Biochemist: What surface does this minibinder cover on its target, the bacterial crossover junction endodeoxyribonuclease RuvC?

The target sequence is: MIVLGIDPGTVVTGYGLIKLEDNLVRPIHFGVIRMKSKSHLHTRLKKIYDELTKIIQANKPEAVALEGVFYSRNVKTALHIGHARGAAILAAENYGIHVHEYSPRQVKQAVTGKGAASKEQVQLMTQRLLHMSDPPTPLDTSDALAIAICHLIKTEKCIRF

The 90-residue starting binder is: SDNAFIDLLIPIYFIHRDLAYKASQASGGDPKLAERLLKKVTKSGAKAVAALIKEGKKQGVKEEFNQFALDLLNELKKYAAELLQEVKNQ

The two are predicted to dock like this:
Amino acid sequence: MIVLGIDPGTVVTGYGLIKLEDNLVRPIHFGVIRMKSKSHLHTRLKKIYDELTKIIQANKPEAVALEGVFYSRNVKTALHIGHARGAAILAAENYGIHVHEYSPRQVKQAVTGKGAASKEQVQLMTQRLLHMSDPPTPLDTSDALAIAICHLIKTEKCIRF
Amino acid sequence: SDNAFIDLLIPIYFIHRDLAYKASQASGGDPKLAERLLKKVTKSGAKAVAALIKEGKKQGVKEEFNQFALDLLNELKKYAAELLQEVKNQ
């Protein structure tokens, strides 16, 4: 089973692929999709969609896990995250892949045992769960991997890392 | 080291999570048996975490990692409660 985690953003979108095989979880591929912050929003959304489509075609994940936007005090940021989420959702749905959404609290709870965990605590736990020598960087990649881990923890009954 | 502590904590947590699932299945839908078996699993997890924290303190592991271990033990207990509720709902 392959899960694609996505941390959506219009300047940086993080992605992480993890595989569950024989109850053991391993990272396959992870990174970021970078856009220029001064480029037109529509160009950035197209890049997100095109790059995620390539990742989906190459890896054929069975599920996509996306971080749900719980709330934002900055309206422009909320709208941009919403647009990036829409591009990611559409890329998955075009291949019939079900998109699962998890709140930031759900991701933190699943990975660290507490919903109010710091970003640094989530990054450390993600690194160690996946046996990485260095922390996954940038943080958007770490967040995407954590979202994918959250999906497996919540949907699979017997998993090991 | 701090990394060695986390590397030992992870299999403790996920092995006991796996055992909790298997215990719920072995109950055959009997909530009283499920509760008893799940309590044995969580007690085993608690003992393993306590031993790891004790060893971590001897090795000078940062207190924040002891808290991570306690947080994961609480997550195991929550998972066991969810499994018990699933048995009761069947």

Structural biologist: Binder helices 1 and 3 lie across a largely helical patch and its neighbouring loops, including one near the target's C terminus. Every structure and outcome here is a computational prediction, with no experiment to confirm it. Each mutant is made from, and compared with, the best design so far, the incumbent.

Biochemist: Take R17->K with L72->I. Binder R17, on helix 1, hydrogen-bonds to the backbone of target I153, while L72, on helix 3, grazes target T112, G113 and M125. What happens?

Structural biologist: The mutant ranks lower and has no reliable placement. Lysine's shorter reach or isoleucine's branching near the backbone could be responsible.

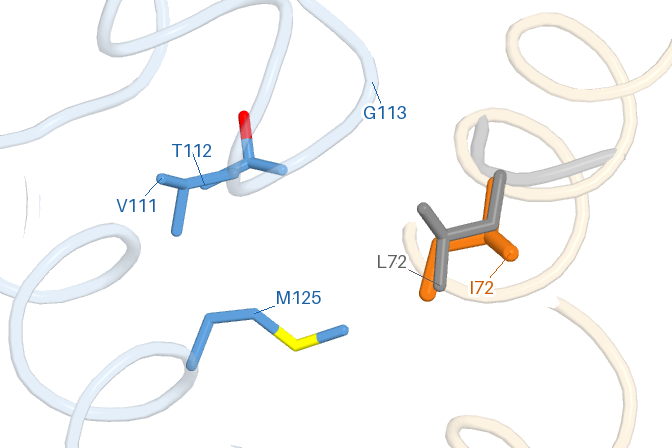
L72->I overlaid on the incumbent's pose, with the old side chain gray, the new one orange, and target V111, T112, G113 and M125 blue. In every panel, a dashed line is a polar contact in that particular model; only those that persist from model to model count as bonds in the text.

Biochemist: What about D18->Q, on helix 1? The aspartate only brushes target C158.

Structural biologist: Predicted affinity falls, and the binding geometry becomes uncertain. A longer side chain may fit poorly against this target loop.

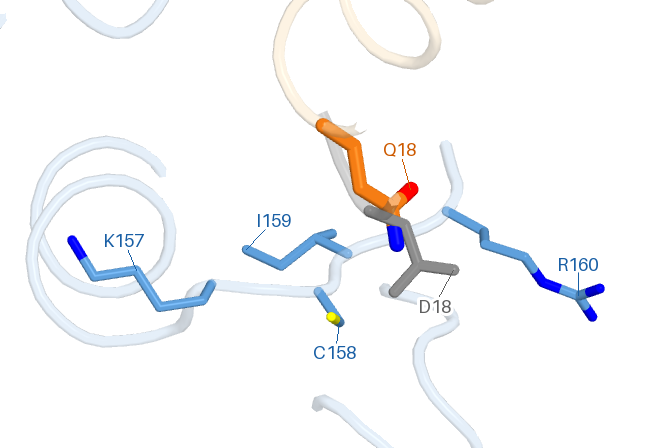
D18->Q beside target K157, C158, I159 and R160.

Biochemist: And D18->T with L72->F, where the old residues skim target C158 and the T112, G113, M125 patch, respectively?

Structural biologist: This ranks far higher and becomes the incumbent. T18 now rests against C158, and F72 sits firmly on that patch. Threonine's methyl group and the broad ring probably fill gaps, with glycine leaving the target backbone accessible, though neither edit can take the credit alone.

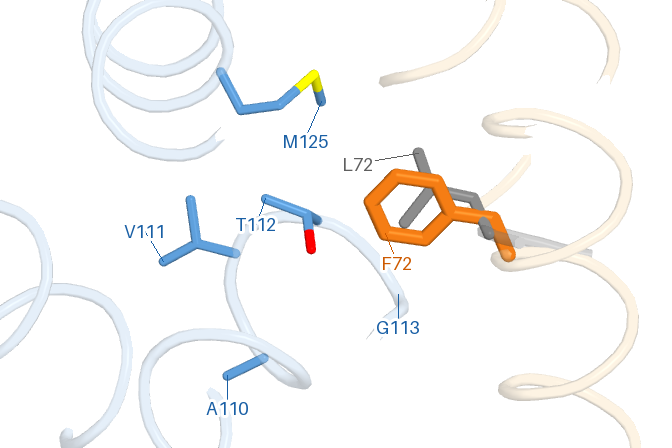
L72->F with target A110, V111, T112, G113 and M125.

Biochemist: Binder T42, on helix 2, has no lasting contact with the target. What does T42->V do?

Structural biologist: The ranking is essentially unchanged, so T42 stays. Valine makes no consistent contact either, which likely explains the indifference.

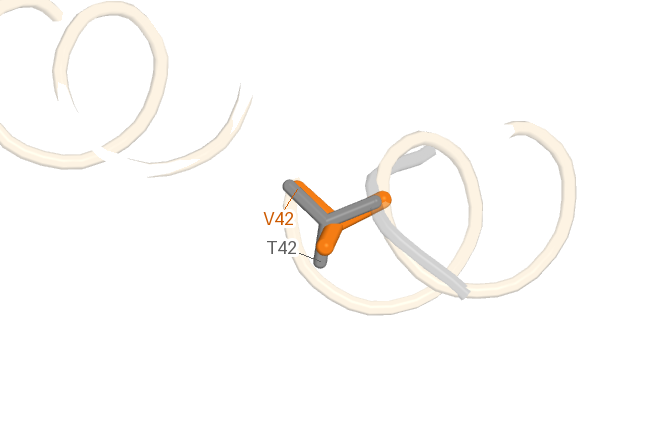
T42->V, with no target residue near enough to draw.

Biochemist: How about R17->P with F68->I? R17 now leans on target I153 and bonds to the backbones of I153 and E156; F68, on helix 3, meets target Q121.

Structural biologist: Predicted affinity falls steeply, leaving no trustworthy pose. Proline cannot donate those hydrogen bonds and probably distorts helix 1, although F68->I may contribute.

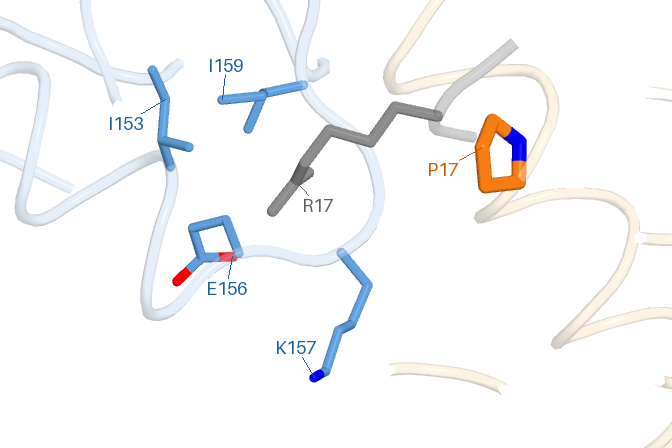
R17->P overlaid on the incumbent's pose, near target I153, E156, K157 and I159.

Biochemist: On helix 1, I10 lies against target M125, R128 and L129, and Y21 against target K157 and C158. How does I10->V with Y21->H fare?

Structural biologist: It ranks far lower. V10 keeps only L129, while H21 retains both partners. Valine seems too short to span its patch, and histidine's smaller, more polar ring may also cost something.

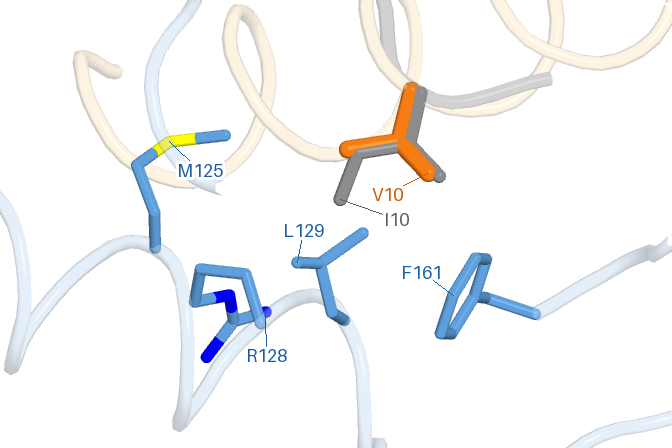
I10->V facing target M125, R128, L129 and F161.

Biochemist: Consider D7->W with F14->M, also on helix 1. D7 forms a salt bridge with target R128, and F14 nestles among target L129, I153, I159 and F161.

Structural biologist: There is a large fall in predicted affinity, and no dependable complex emerges. Removing both a charge partner and a ring from a hydrophobic cluster plausibly explains it, but their shares are unknown.

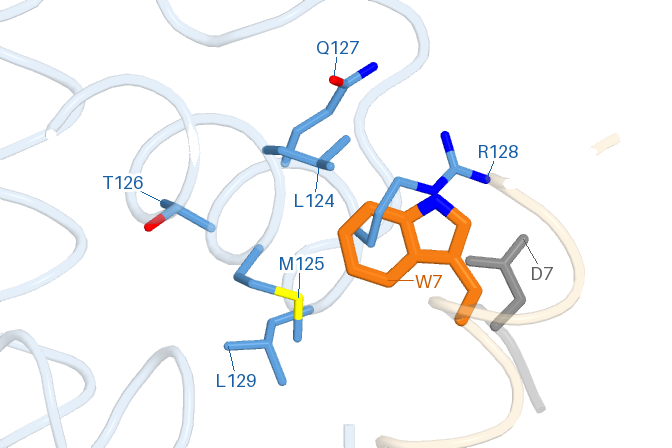
D7->W overlaid on the incumbent's pose, alongside target L124 through L129.

Biochemist: What if that same phenylalanine changes by F14->W, together with V61->I, at a binder loop position without steady target contact?

Structural biologist: That mutant ranks lower. W14 keeps target I153, I159 and F161 but loses L129, and I61 stays unengaged. Binder I6, R17 and D71 also lose their links to target L124, E156 and G113, respectively, suggesting that the larger ring shifts the binder.

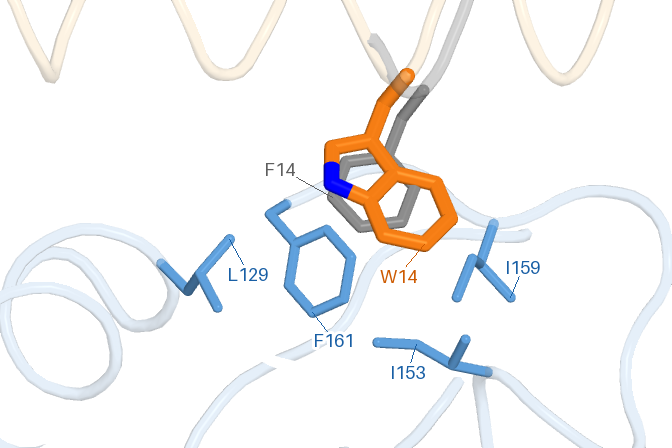
F14->W among target L129, I153, I159 and F161.

Biochemist: On helix 3, F68 touches target Q121, and E75 touches and hydrogen-bonds to target Q109. What follows from F68->Y with E75->Q?

Structural biologist: Predicted affinity rises, and both edits carry forward. Y68 reaches target L124 and M125 as well as Q121, while Q75 adds a bond to Q109's backbone, probably because its amide can donate as well as accept. Together these apparently outweigh binder I6 losing L124.

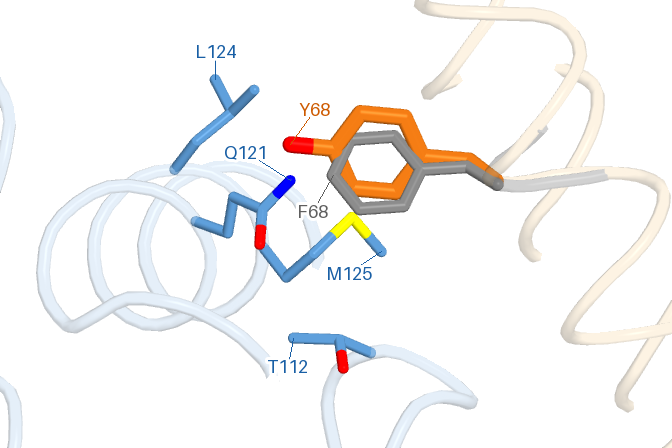
F68->Y with target T112, Q121, L124 and M125.

Biochemist: And Y21->E alone, replacing the ring that lies on target K157 and C158?

Structural biologist: It ranks much lower, without a credible pose. Glutamate might seem a natural partner for K157, but this loop appears to need packing surface more than an opposite charge.

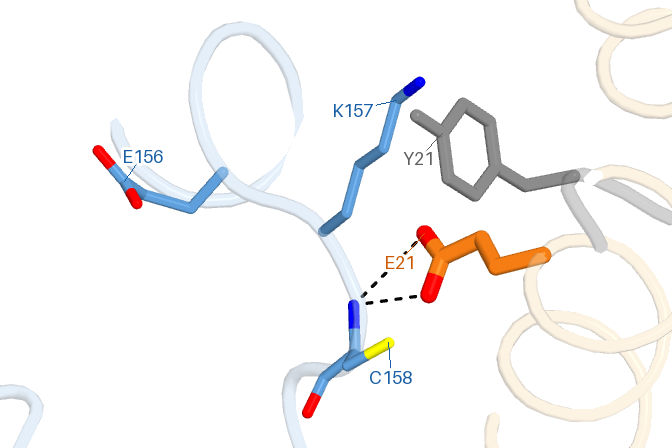
Y21->E near target E156, K157 and C158.

Biochemist: Binder T18 rests on target C158. What does T18->I give?

Structural biologist: A sharp fall in predicted affinity, and the binder cannot be placed with confidence. Taken with the glutamine mutant, this suggests limited room here, though threonine's hydroxyl may matter too.

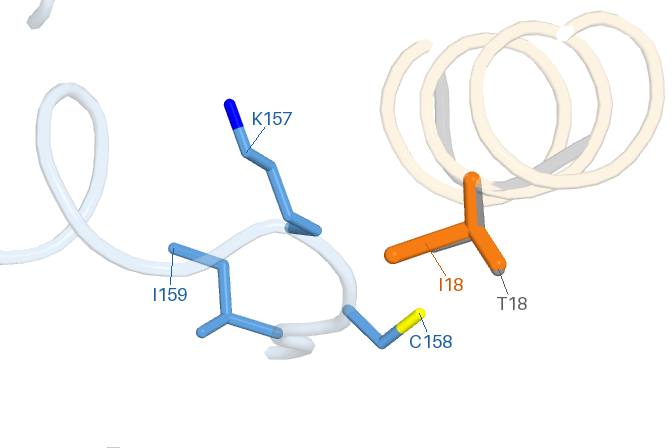
T18->I overlaid on the incumbent's pose, beside target K157, C158 and I159.

Biochemist: What about Y21->Q with F72->T? The first ring covers target K157 and C158, the second target T112, G113 and M125.

Structural biologist: The pair ranks far lower, with no settled arrangement. Smaller polar residues presumably give up packing on both helices, but the two effects cannot be separated.

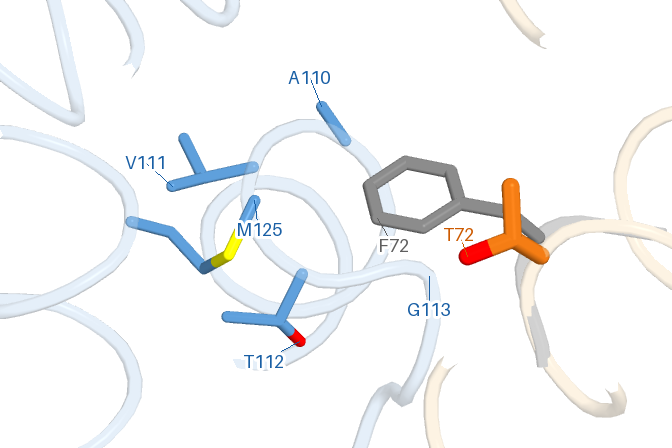
F72->T overlaid on the incumbent's pose, near target A110 through G113 and M125.

Biochemist: Binder Y68 contacts target Q121, L124 and M125. How does Y68->M compare?

Structural biologist: It ranks higher, making it the incumbent. M68 settles against target T112 and M125, and binder I6 regains L124, although Q75 loses its backbone bond to target Q109. Flexible methionine probably fits this spot better than a rigid ring.

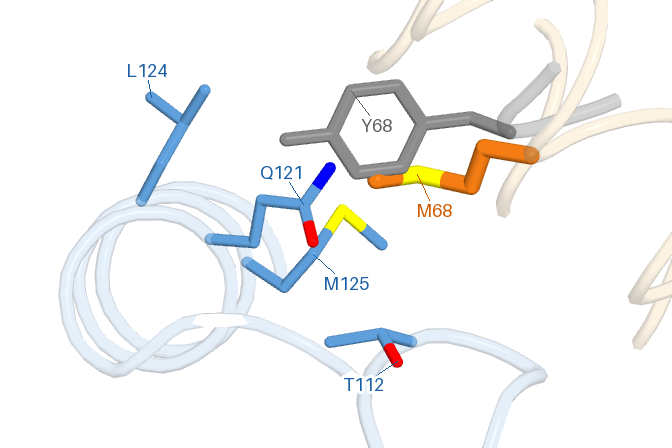
Y68->M with target T112, Q121, L124 and M125.

Biochemist: And F72->P, where the phenylalanine sits on target T112, G113 and M125?

Structural biologist: Predicted affinity falls heavily, and no convincing pose remains. Proline removes the ring and likely kinks helix 3 as well.

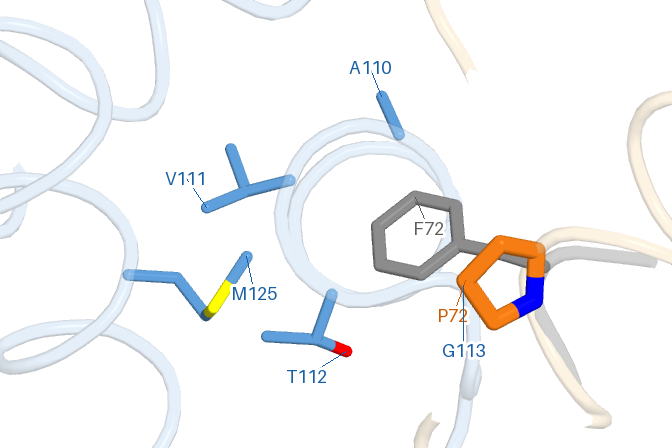
F72->P beside target A110 through G113 and M125.

Biochemist: How does I10->T with Y21->W do? I10 spans target M125, R128 and L129, and Y21 still covers target K157 and C158.

Structural biologist: Lower than the incumbent is where it ranks. W21 keeps both contacts, but T10 holds only L129, as valine does. That pattern points to lost reach at position 10, although neither mutant isolates it.

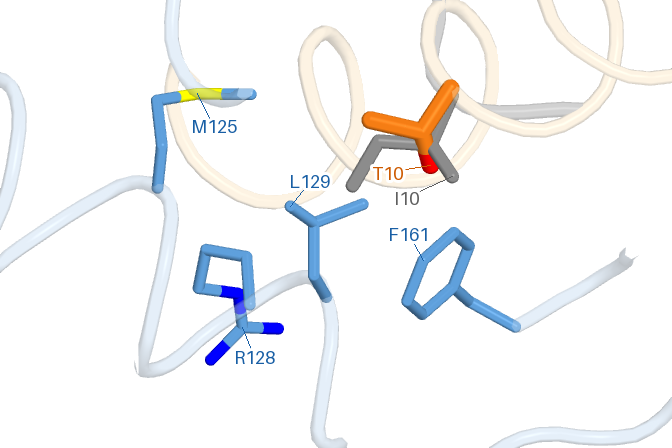
I10->T facing target M125, R128, L129 and F161.

Biochemist: What of N3->K with F72->Q? N3, early in helix 1, touches target R128, and F72 occupies the target's T112, G113, M125 patch.

Structural biologist: Predicted affinity falls. K3 puts a positive charge near R128, and Q72 retains only T112, while binder M68 picks up target Q121. Repulsion and lost packing could both contribute.

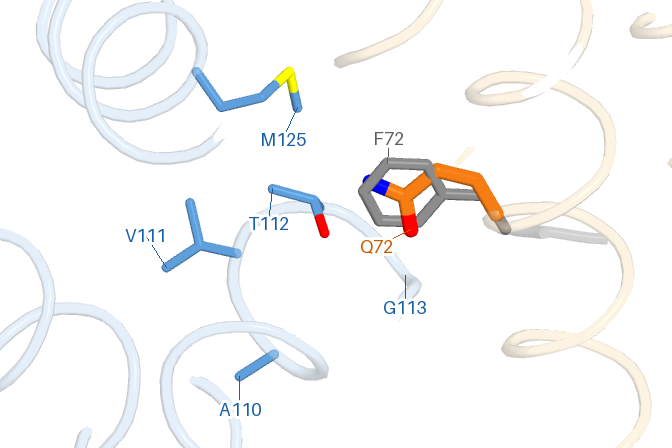
F72->Q near target A110 through G113 and M125.

Biochemist: Which design stands highest overall?

Structural biologist: The one carrying D18->T, L72->F, E75->Q and F68->M, the last by way of tyrosine. It ranks far higher than the start, with a confidently predicted interface.

Its sequence is: SDNAFIDLLIPIYFIHRTLAYKASQASGGDPKLAERLLKKVTKSGAKAVAALIKEGKKQGVKEEFNQMALDFLNQLKKYAAELLQEVKNQ

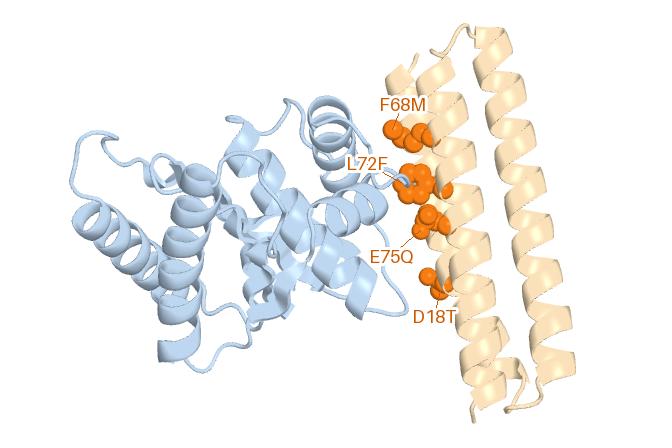
The whole final complex, with the target pale blue, the binder pale orange, and side chains that differ from the start as orange spheres.

Biochemist: So what does this target want from a binder?

Structural biologist: On helix 1, the predictions favor an acidic D7 opposite target R128, a full-length hydrophobic I10 across target M125, R128 and L129, and the F14 ring against target I153, I159 and F161. Further along, they favor R17 bonding to the target backbone, a compact T18 on target C158, and an aromatic Y21 over target K157 and C158. On helix 3, they favor flexible M68 and aromatic F72 around target T112 and M125, with the Q75 amide at target Q109.

They disfavor proline in either helix, larger residues at binder position 18, glutamate at 21, smaller ones at 10 and 72, tryptophan at 14, and positive charge near target R128. Many of these preferences come from paired edits, so the firmest are those with single-edit support, at binder positions 18, 21, 68 and 72.